# Shaping a minibinder to a YusW-like protein

The target was a YusW-like protein from Bacillus: MPKFLPLLFLLLVATSCEGPNETVNPPPPITNEQEGILVGQNPFHYSFFELDVKYHGIDDKLLAQYRFIEDEVFAKYSDHDENVDLDGEEAFQLLKPKLTALSLTKETSANQLMTRLFEQFPIRNDFRLVEVKVRFMDGEEKVFKRFHDEAQELYSKVK

The starting design was a 74-residue minibinder: NSKYYVLENKSDEEIIEDLIEILKYIIEKLKSGKVTEKEKRPYSKFLDMVDIYLDLGNEELIKLYKEVKELMNQ

Here is the predicted structure of the unmutated complex.
Amino acid sequence: MPKFLPLLFLLLVATSCEGPNETVNPPPPITNEQEGILVGQNPFHYSFFELDVKYHGIDDKLLAQYRFIEDEVFAKYSDHDENVDLDGEEAFQLLKPKLTALSLTKETSANQLMTRLFEQFPIRNDFRLVEVKVRFMDGEEKVFKRFHDEAQELYSKVK
Amino acid sequence: NSKYYVLENKSDEEIIEDLIEILKYIIEKLKSGKVTEKEKRPYSKFLDMVDIYLDLGNEELIKLYKEVKELMNQ
């Protein structure tokens, strides 16, 4: 089993369309254009965190991504409203205090997470979707999706 | 304070299945002829939610979305 292959990339690509043990929403693969930051120890309880906020414009979004792979950190932070598009060290330095304040663990409730997200990230109230994906170090994954309350009202009532 | 509505651990495919069932419900209600203009507003807001998922290419979702939009314009 060659460790020289990008093992995380192979795991992401090996997801099955039919498999019952598939992750719900696998993390996107790491590309050659992304540079890792050697840190040695993962400062968080998870190997993947992604906040994706969609607004009404096609490019009108907020994206925050953290990934820990083999002692390296990969980070992205994009905020269309602030004309910010960071990766690597700059993204990680911005994200690290915000992720620390989130204190996200397996025991964190959806309401606690949403409260902390709105405190730490500049999320506008006119969002269409706030989505968080997380993969903990033991492989457990969680996905949290909040649609704007008016859009979700019928969904919650019927289902 | 206010409680957030949060969907936990639902895949995009599971959400699309739910959206399809709800669109069928909306179609049935609209075809009954008993939906007032005030009652149509929640349907319009629900279509904004469905729109997020149209790019995933589910043909039934796209078909039902279009049918609801047509019925809403009657």

The site combined a target strand running through Val143, Phe144, Lys145 and Phe147 with a helix bearing Glu150, Leu154, Tyr155 and Val158. The binder's N-terminal loop paired with the strand and reached a neighbouring patch formed by target Ala110, Asn111 and Met114. Two binder helices lay against the target helix, the second extending to target Arg128. All structures and outcomes here come from prediction, and none was measured in a laboratory.

## The N-terminal loop and the target strand

The first variant combined E8D with Y43W and came out far behind the starting design in the prediction. Binder Glu8 had rested against target Ala110 and Phe144, and Tyr43, in the second helix, against Leu154. Aspartate shortens one side chain and tryptophan enlarges the other, but the variant could not be placed reliably on the target, and neither mutation could be singled out.

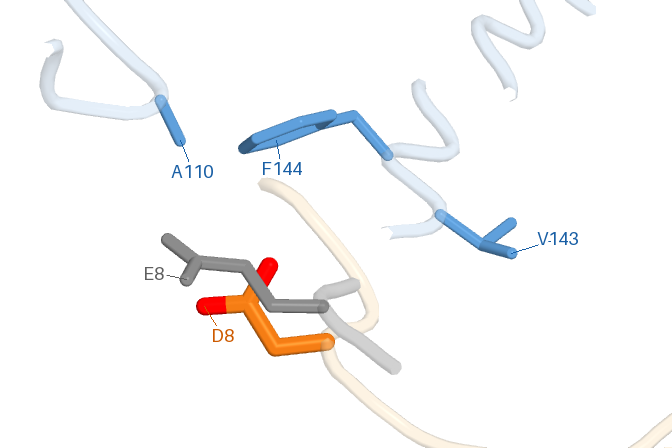
E8D, with the old side chain in gray, the new one in orange, and target Ala110, Val143 and Phe144 in blue. These views use one predicted model apiece and draw its polar contacts as dashes; only those that persist from model to model count as bonds in the text.

K3Y left the modelled interaction about as strong as before. Lysine and tyrosine at this loop position both only grazed target Asn111, so the aromatic ring apparently found little surface to use. The starting design was retained.

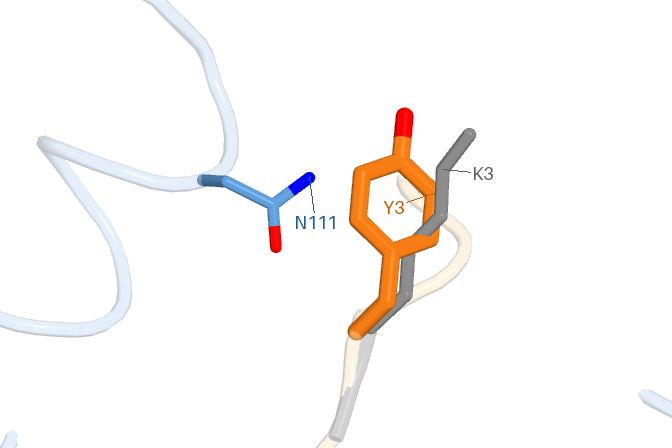
K3Y beside target Asn111.

Y4E also came out level in the prediction. Binder Tyr4 had lain against target Asn111, Met114 and Arg146, with its backbone hydrogen-bonded to Asn111. Glutamate merely brushed Ser156, and several other loop contacts disappeared. The contacts do not explain why so much could be given up without a cost.

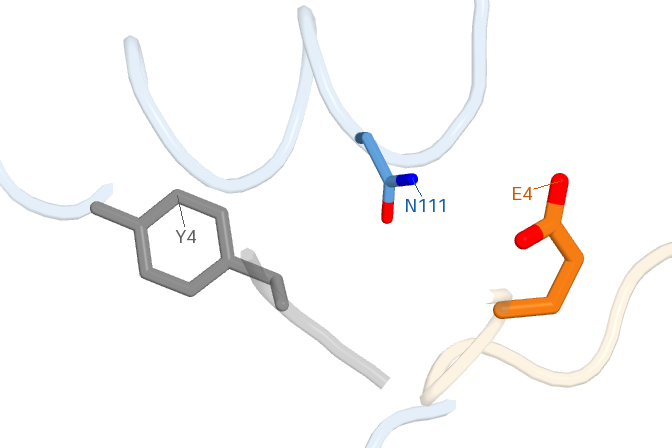
Y4E near target Asn111, with the old binder laid onto the new pose.

With N9E, the design was expected to be a weaker binder. Binder Asn9 had hydrogen-bonded to the backbone of target Val143 through both its own backbone and its side chain, whereas glutamate only skimmed Lys142 and Val143. An asparagine amide can donate a hydrogen bond and a carboxylate cannot, which may be why this end of the loop lost its hold.

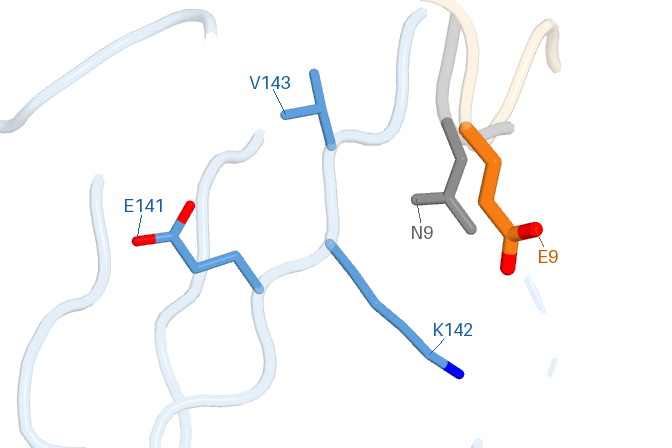
N9E alongside target Glu141, Lys142 and Val143.

L7I made no appreciable difference to predicted binding. Like leucine, isoleucine in the binder's loop paired its backbone with target Lys145 and set its side chain against Phe147 and Tyr155. Contacts elsewhere came and went, but this aromatic surface seemed to accept either branching pattern.

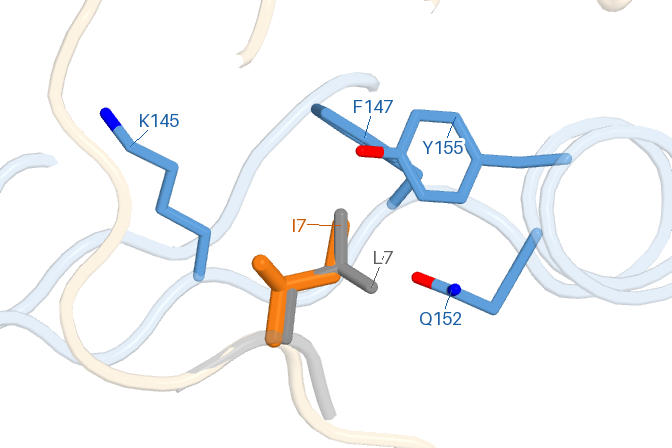
L7I among target Lys145, Phe147, Gln152 and Tyr155.

The modelled interaction got weaker when Y4F and V6D were made together. Binder Phe4 made only glancing contacts, and Asp6 had no stable partner where valine had nestled against target Ala110, Met114 and Phe144. The backbone bond from binder Leu7 to target Lys145 also went. A charge facing a nonpolar patch is the likelier cause, since position 4 had tolerated a harsher change, but V6D was not tested alone. The starting design remained the best so far.

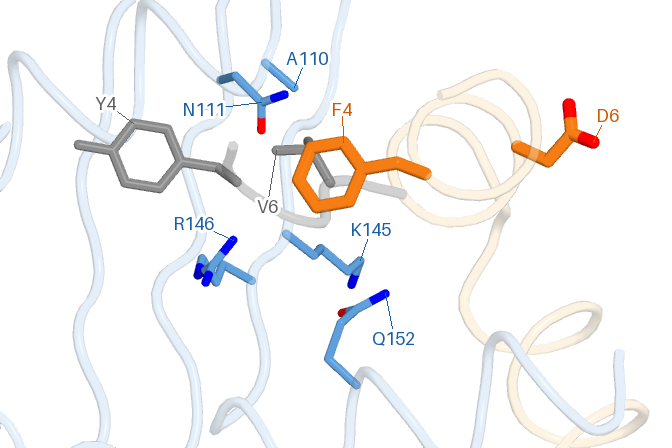
Y4F and V6D with target Ala110, Asn111, Lys145, Arg146 and Gln152, the old binder superimposed on the new pose.

## The helical face and the loop beside it

I22V came out ahead in the prediction and became the best design so far. In the binder's first helix, Ile22 had touched target Leu154, Tyr155, Val158 and Lys159. Valine, one carbon smaller, kept Leu154 and Val158, while binder Glu21 now reached Lys159. The smaller side chain may have let the helices settle together more comfortably, even though it touched less of the target itself.

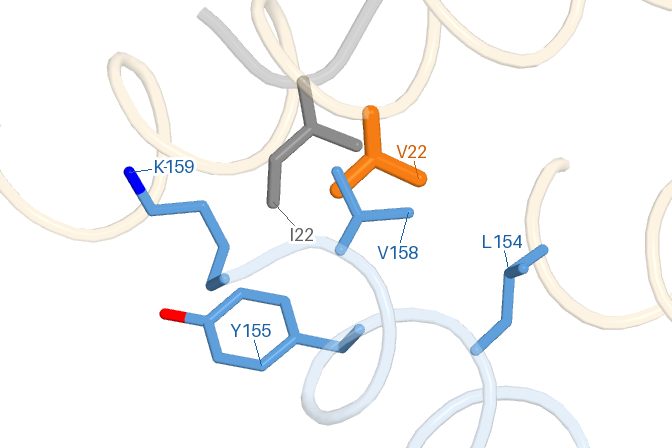
I22V facing target Leu154, Tyr155, Val158 and Lys159.

Adding K3Y and E8P to the Val22 design made the modelled interaction much weaker. Binder Lys3 had by now formed a backbone hydrogen bond to target Asn111; this was lost, as was the one from Tyr4, and Tyr3 scarcely reached Arg146. Pro8 still met target Phe144, as glutamate had. Proline restricts the backbone and may have distorted the loop, but K3Y had been harmless only in a different background, so the blame remained uncertain.

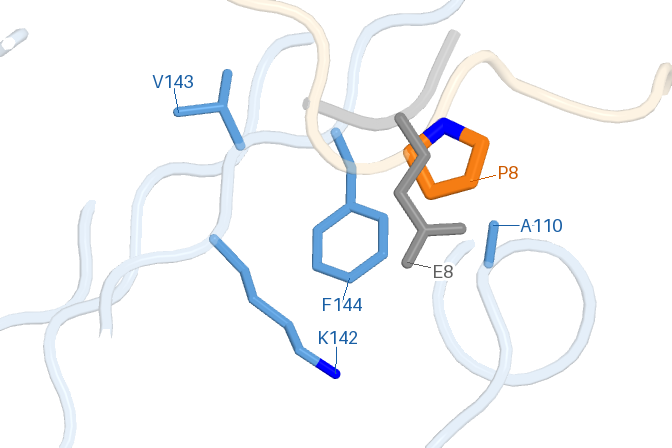
E8P with target Ala110, Lys142, Val143 and Phe144.

I52T was expected to bind about as well as the best design so far and was not kept. In the binder's second helix, Ile52 had contacted target Arg128, Leu129 and Phe147. Threonine met Lys54, Arg128 and Leu129 but not Phe147. These partly charged surroundings plausibly suit a small polar residue as well as a hydrophobic one.

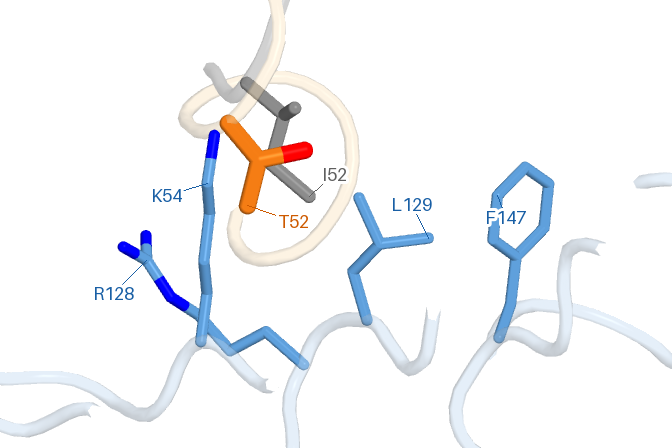
I52T near target Lys54, Arg128, Leu129 and Phe147.

Y5K strengthened the modelled interaction and was carried forward with I22V. Both residues at this binder loop position lay against target Gln152, and binder Glu8 regained its contact with Ala110. Lysine might benefit from the negative charge of nearby target Glu153, but no salt bridge appeared, and the direct contacts leave the gain largely unexplained.

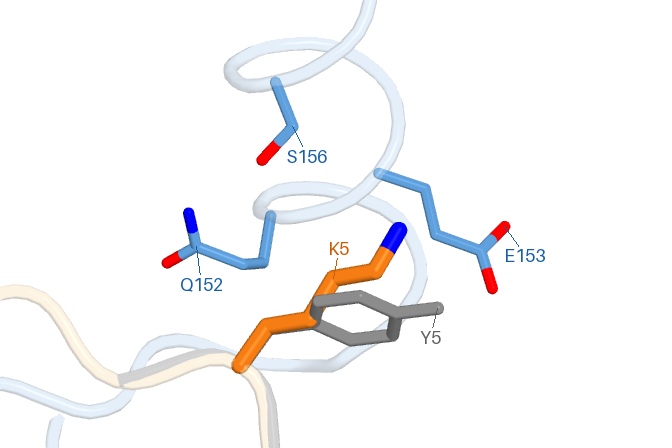
Y5K beside target Gln152, Glu153 and Ser156.

K45F finished even with this new best design in the prediction and was set aside. Lys45, in the binder's second helix, had leaned on target His148 and Glu150. Phenylalanine kept both and added Ala151. Any benefit from the added packing may have been offset by removing a positive charge beside a glutamate.

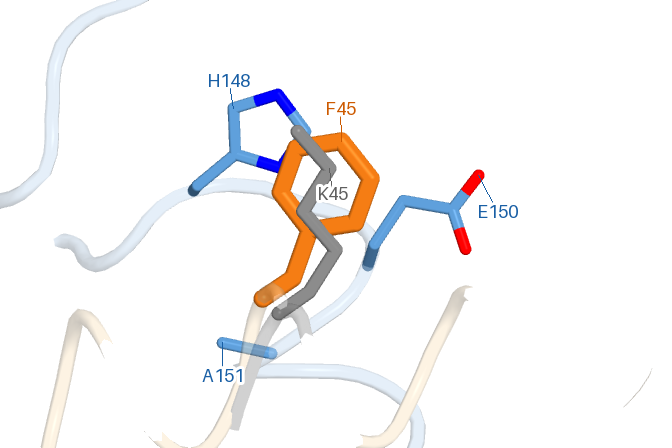
K45F against target His148, Glu150 and Ala151.

Predicted binding held steady with L7V, and leucine stayed. Valine preserved the loop's backbone bond to target Lys145 and its packing against Phe147 and Tyr155, although binder Ile52 drew away from Phe147. As with isoleucine, a branched aliphatic side chain appeared sufficient.

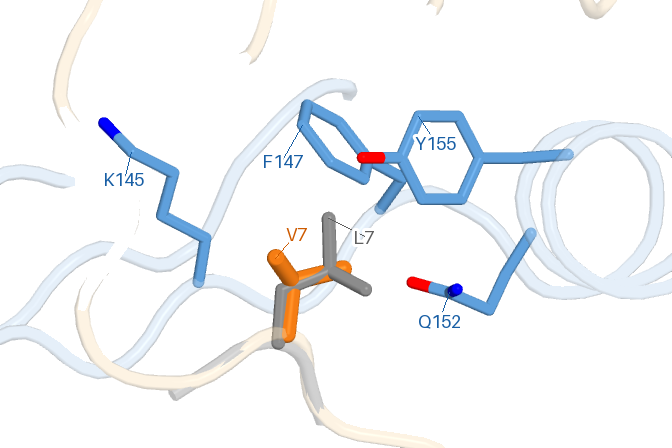
L7V with target Lys145, Phe147, Gln152 and Tyr155.

The variant pairing K45F with F46I was expected to be a stronger binder, and both mutations joined the best design so far. Binder Phe45 again added target Ala151 to its contacts with His148 and Glu150. Next to it, Phe46 had covered target Leu154 and Tyr155, and isoleucine reached Ala151 as well. Binder Val22 meanwhile traded Leu154 for Tyr155. Because K45F alone had been neutral in the same background, the gain pointed to F46I, either by itself or in cooperation with Phe45. An aliphatic side chain may fit this stretch of the target helix better than a broad, rigid ring.

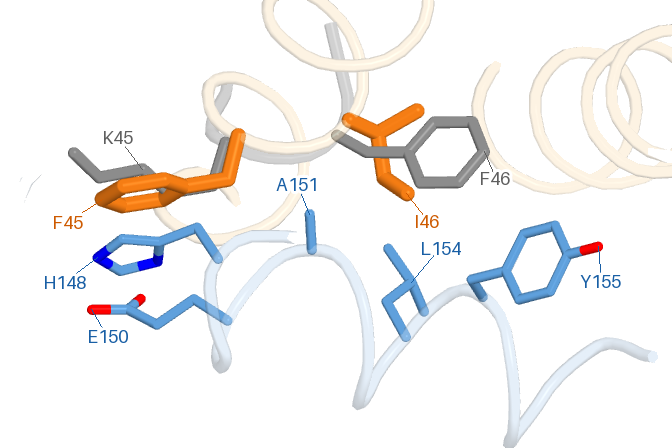
K45F and F46I facing target His148, Glu150, Ala151, Leu154 and Tyr155.

## Along the target's strand and C-terminal helix

L7M with Y25F came out behind in the prediction. Binder Met7 kept the backbone bond to target Lys145 and the contacts with Phe147 and Tyr155, but packed against Lys145 in place of Gln152. In the first helix, Phe25 met target Val158 just as tyrosine had. Methionine's flexibility or the missing hydroxyl could have mattered, but these modest contact changes did not identify a cause.

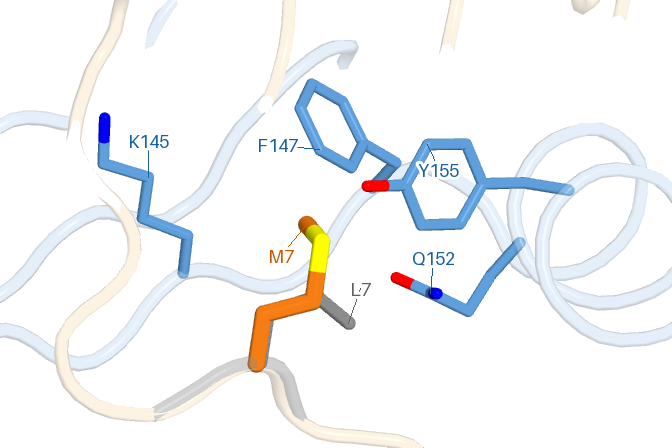
L7M among target Lys145, Phe147, Gln152 and Tyr155.

F45Y left the strength of the modelled interaction essentially unchanged. Either ring on the binder lay across target His148, Glu150 and Ala151, and the added hydroxyl found no hydrogen-bonding partner on the target. Phenylalanine was retained.

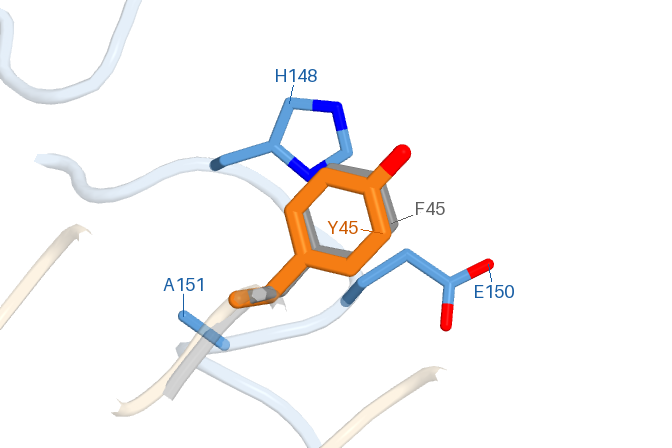
F45Y beside target His148, Glu150 and Ala151.

With I26M, the prediction was again a tie. Both side chains reached from the binder's first helix to target Leu154, suggesting that this hydrophobic contact was undemanding about shape. Isoleucine stayed.

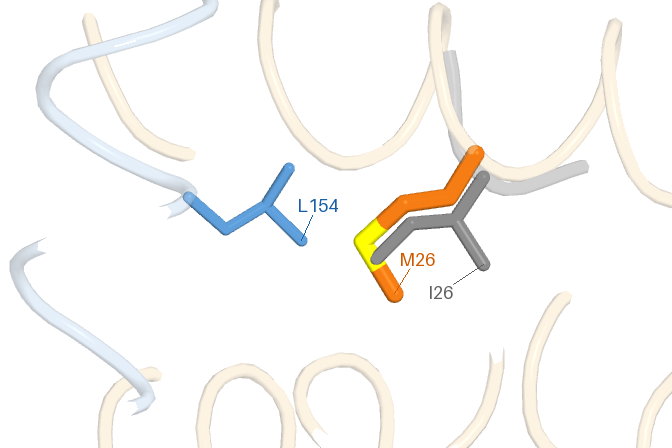
I26M next to target Leu154.

I46L was expected to bind about equally well and was not adopted. Leucine in the binder's second helix kept target Leu154 and Tyr155 but let go of Ala151. That contact was therefore unlikely to explain the earlier gain from K45F and F46I. Exchanging the ring at position 46 for a smaller aliphatic group fitted both results better.

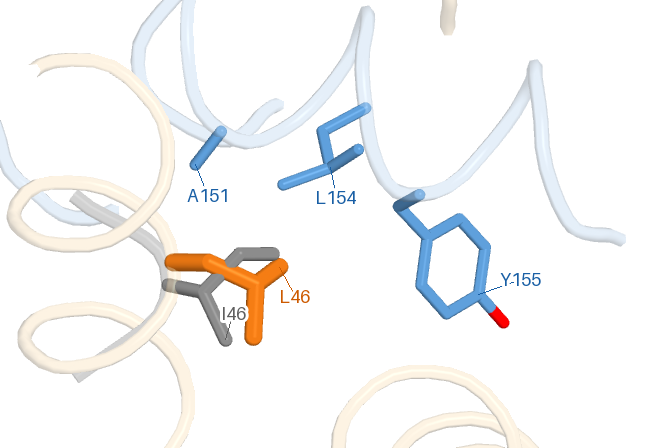
I46L facing target Ala151, Leu154 and Tyr155.

N9E, tried again on the best design so far, made the modelled interaction far weaker. Once more the binder lost its hydrogen bonds to the backbone of target Val143, and glutamate hardly engaged Lys142 or Val143. New packing between binder Leu7 and target Lys145 did not compensate. The same loss in two backgrounds suggested that Asn9 anchored the loop.

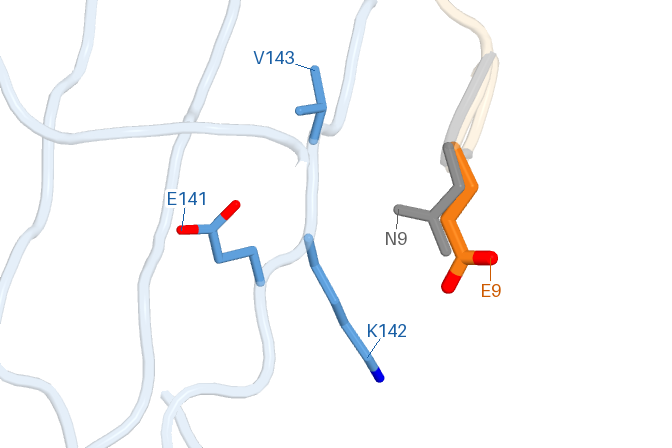
N9E near target Glu141, Lys142 and Val143.

F45L came out neither ahead nor behind in the prediction, so phenylalanine remained. Leucine covered the same target residues, His148, Glu150 and Ala151. Nearby, binder Asp48 exchanged a hydrogen bond to target His56 for simple packing, and Met49 lost touch with Ala151. Position 45 did not appear to need a ring.

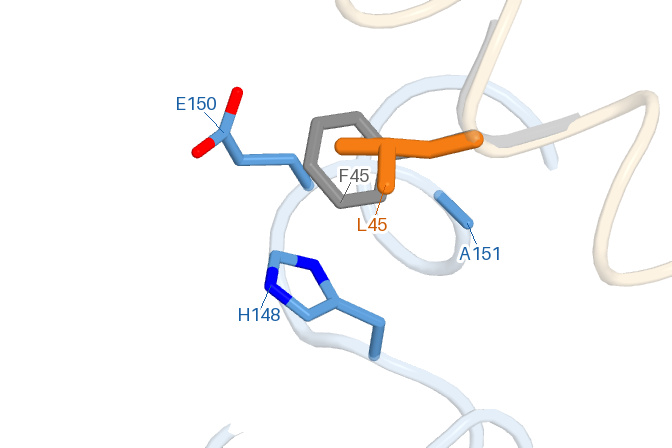
F45L against target His148, Glu150 and Ala151.

## The whole interface

The best design overall carried Y5K, I22V, K45F and F46I. Its interface was predicted with confidence, and it was expected to be a much stronger binder than the starting design.

Its sequence was: NSKYKVLENKSDEEIIEDLIEVLKYIIEKLKSGKVTEKEKRPYSFILDMVDIYLDLGNEELIKLYKEVKELMNQ

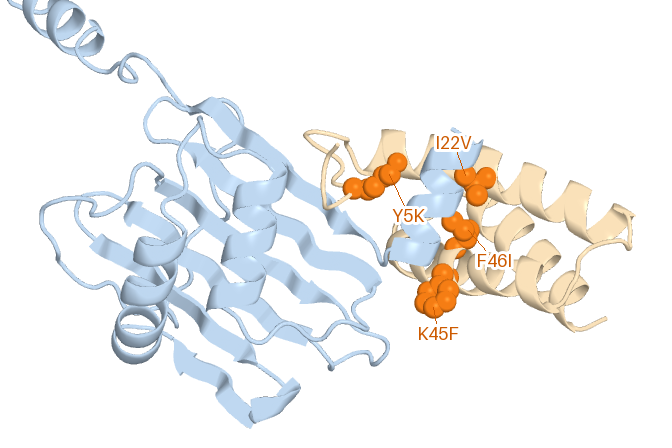
The final complex, with the target in pale blue, the binder in pale orange and the side chains that differ from the start as orange spheres.

Along the target strand, the predictions favored a binder loop with its backbone paired to Lys145 at position 7 and to Val143 at position 9. They favored asparagine over glutamate at 9, and accepted leucine, isoleucine or valine at 7, against target Phe147 and Tyr155. Lysine was preferred to tyrosine at 5, and valine at 6 probably suited the nonpolar patch around target Met114 and Phe144.

Against the target helix, they favored compact aliphatic side chains: valine at binder position 22, and isoleucine or leucine at 46, tested alongside Phe45. Positions 26, 45 and 52 tolerated the alternatives tried. The salt bridges from binder Asp12, Arg41 and Asp51 to target Lys145, Glu150 and Arg128, respectively, were present in both the starting and final designs, but their worth was never tested.

The clearest change to avoid was glutamate at binder position 9. The predictions also disfavored E8D with Y43W, K3Y with E8P, Y4F with V6D, and L7M with Y25F, without isolating a culprit in any pair. Every variant that fell behind had a mutation within binder positions 6 to 9, so the predictions favored preserving that segment while adjusting the size of the hydrophobic side chains facing the target helix.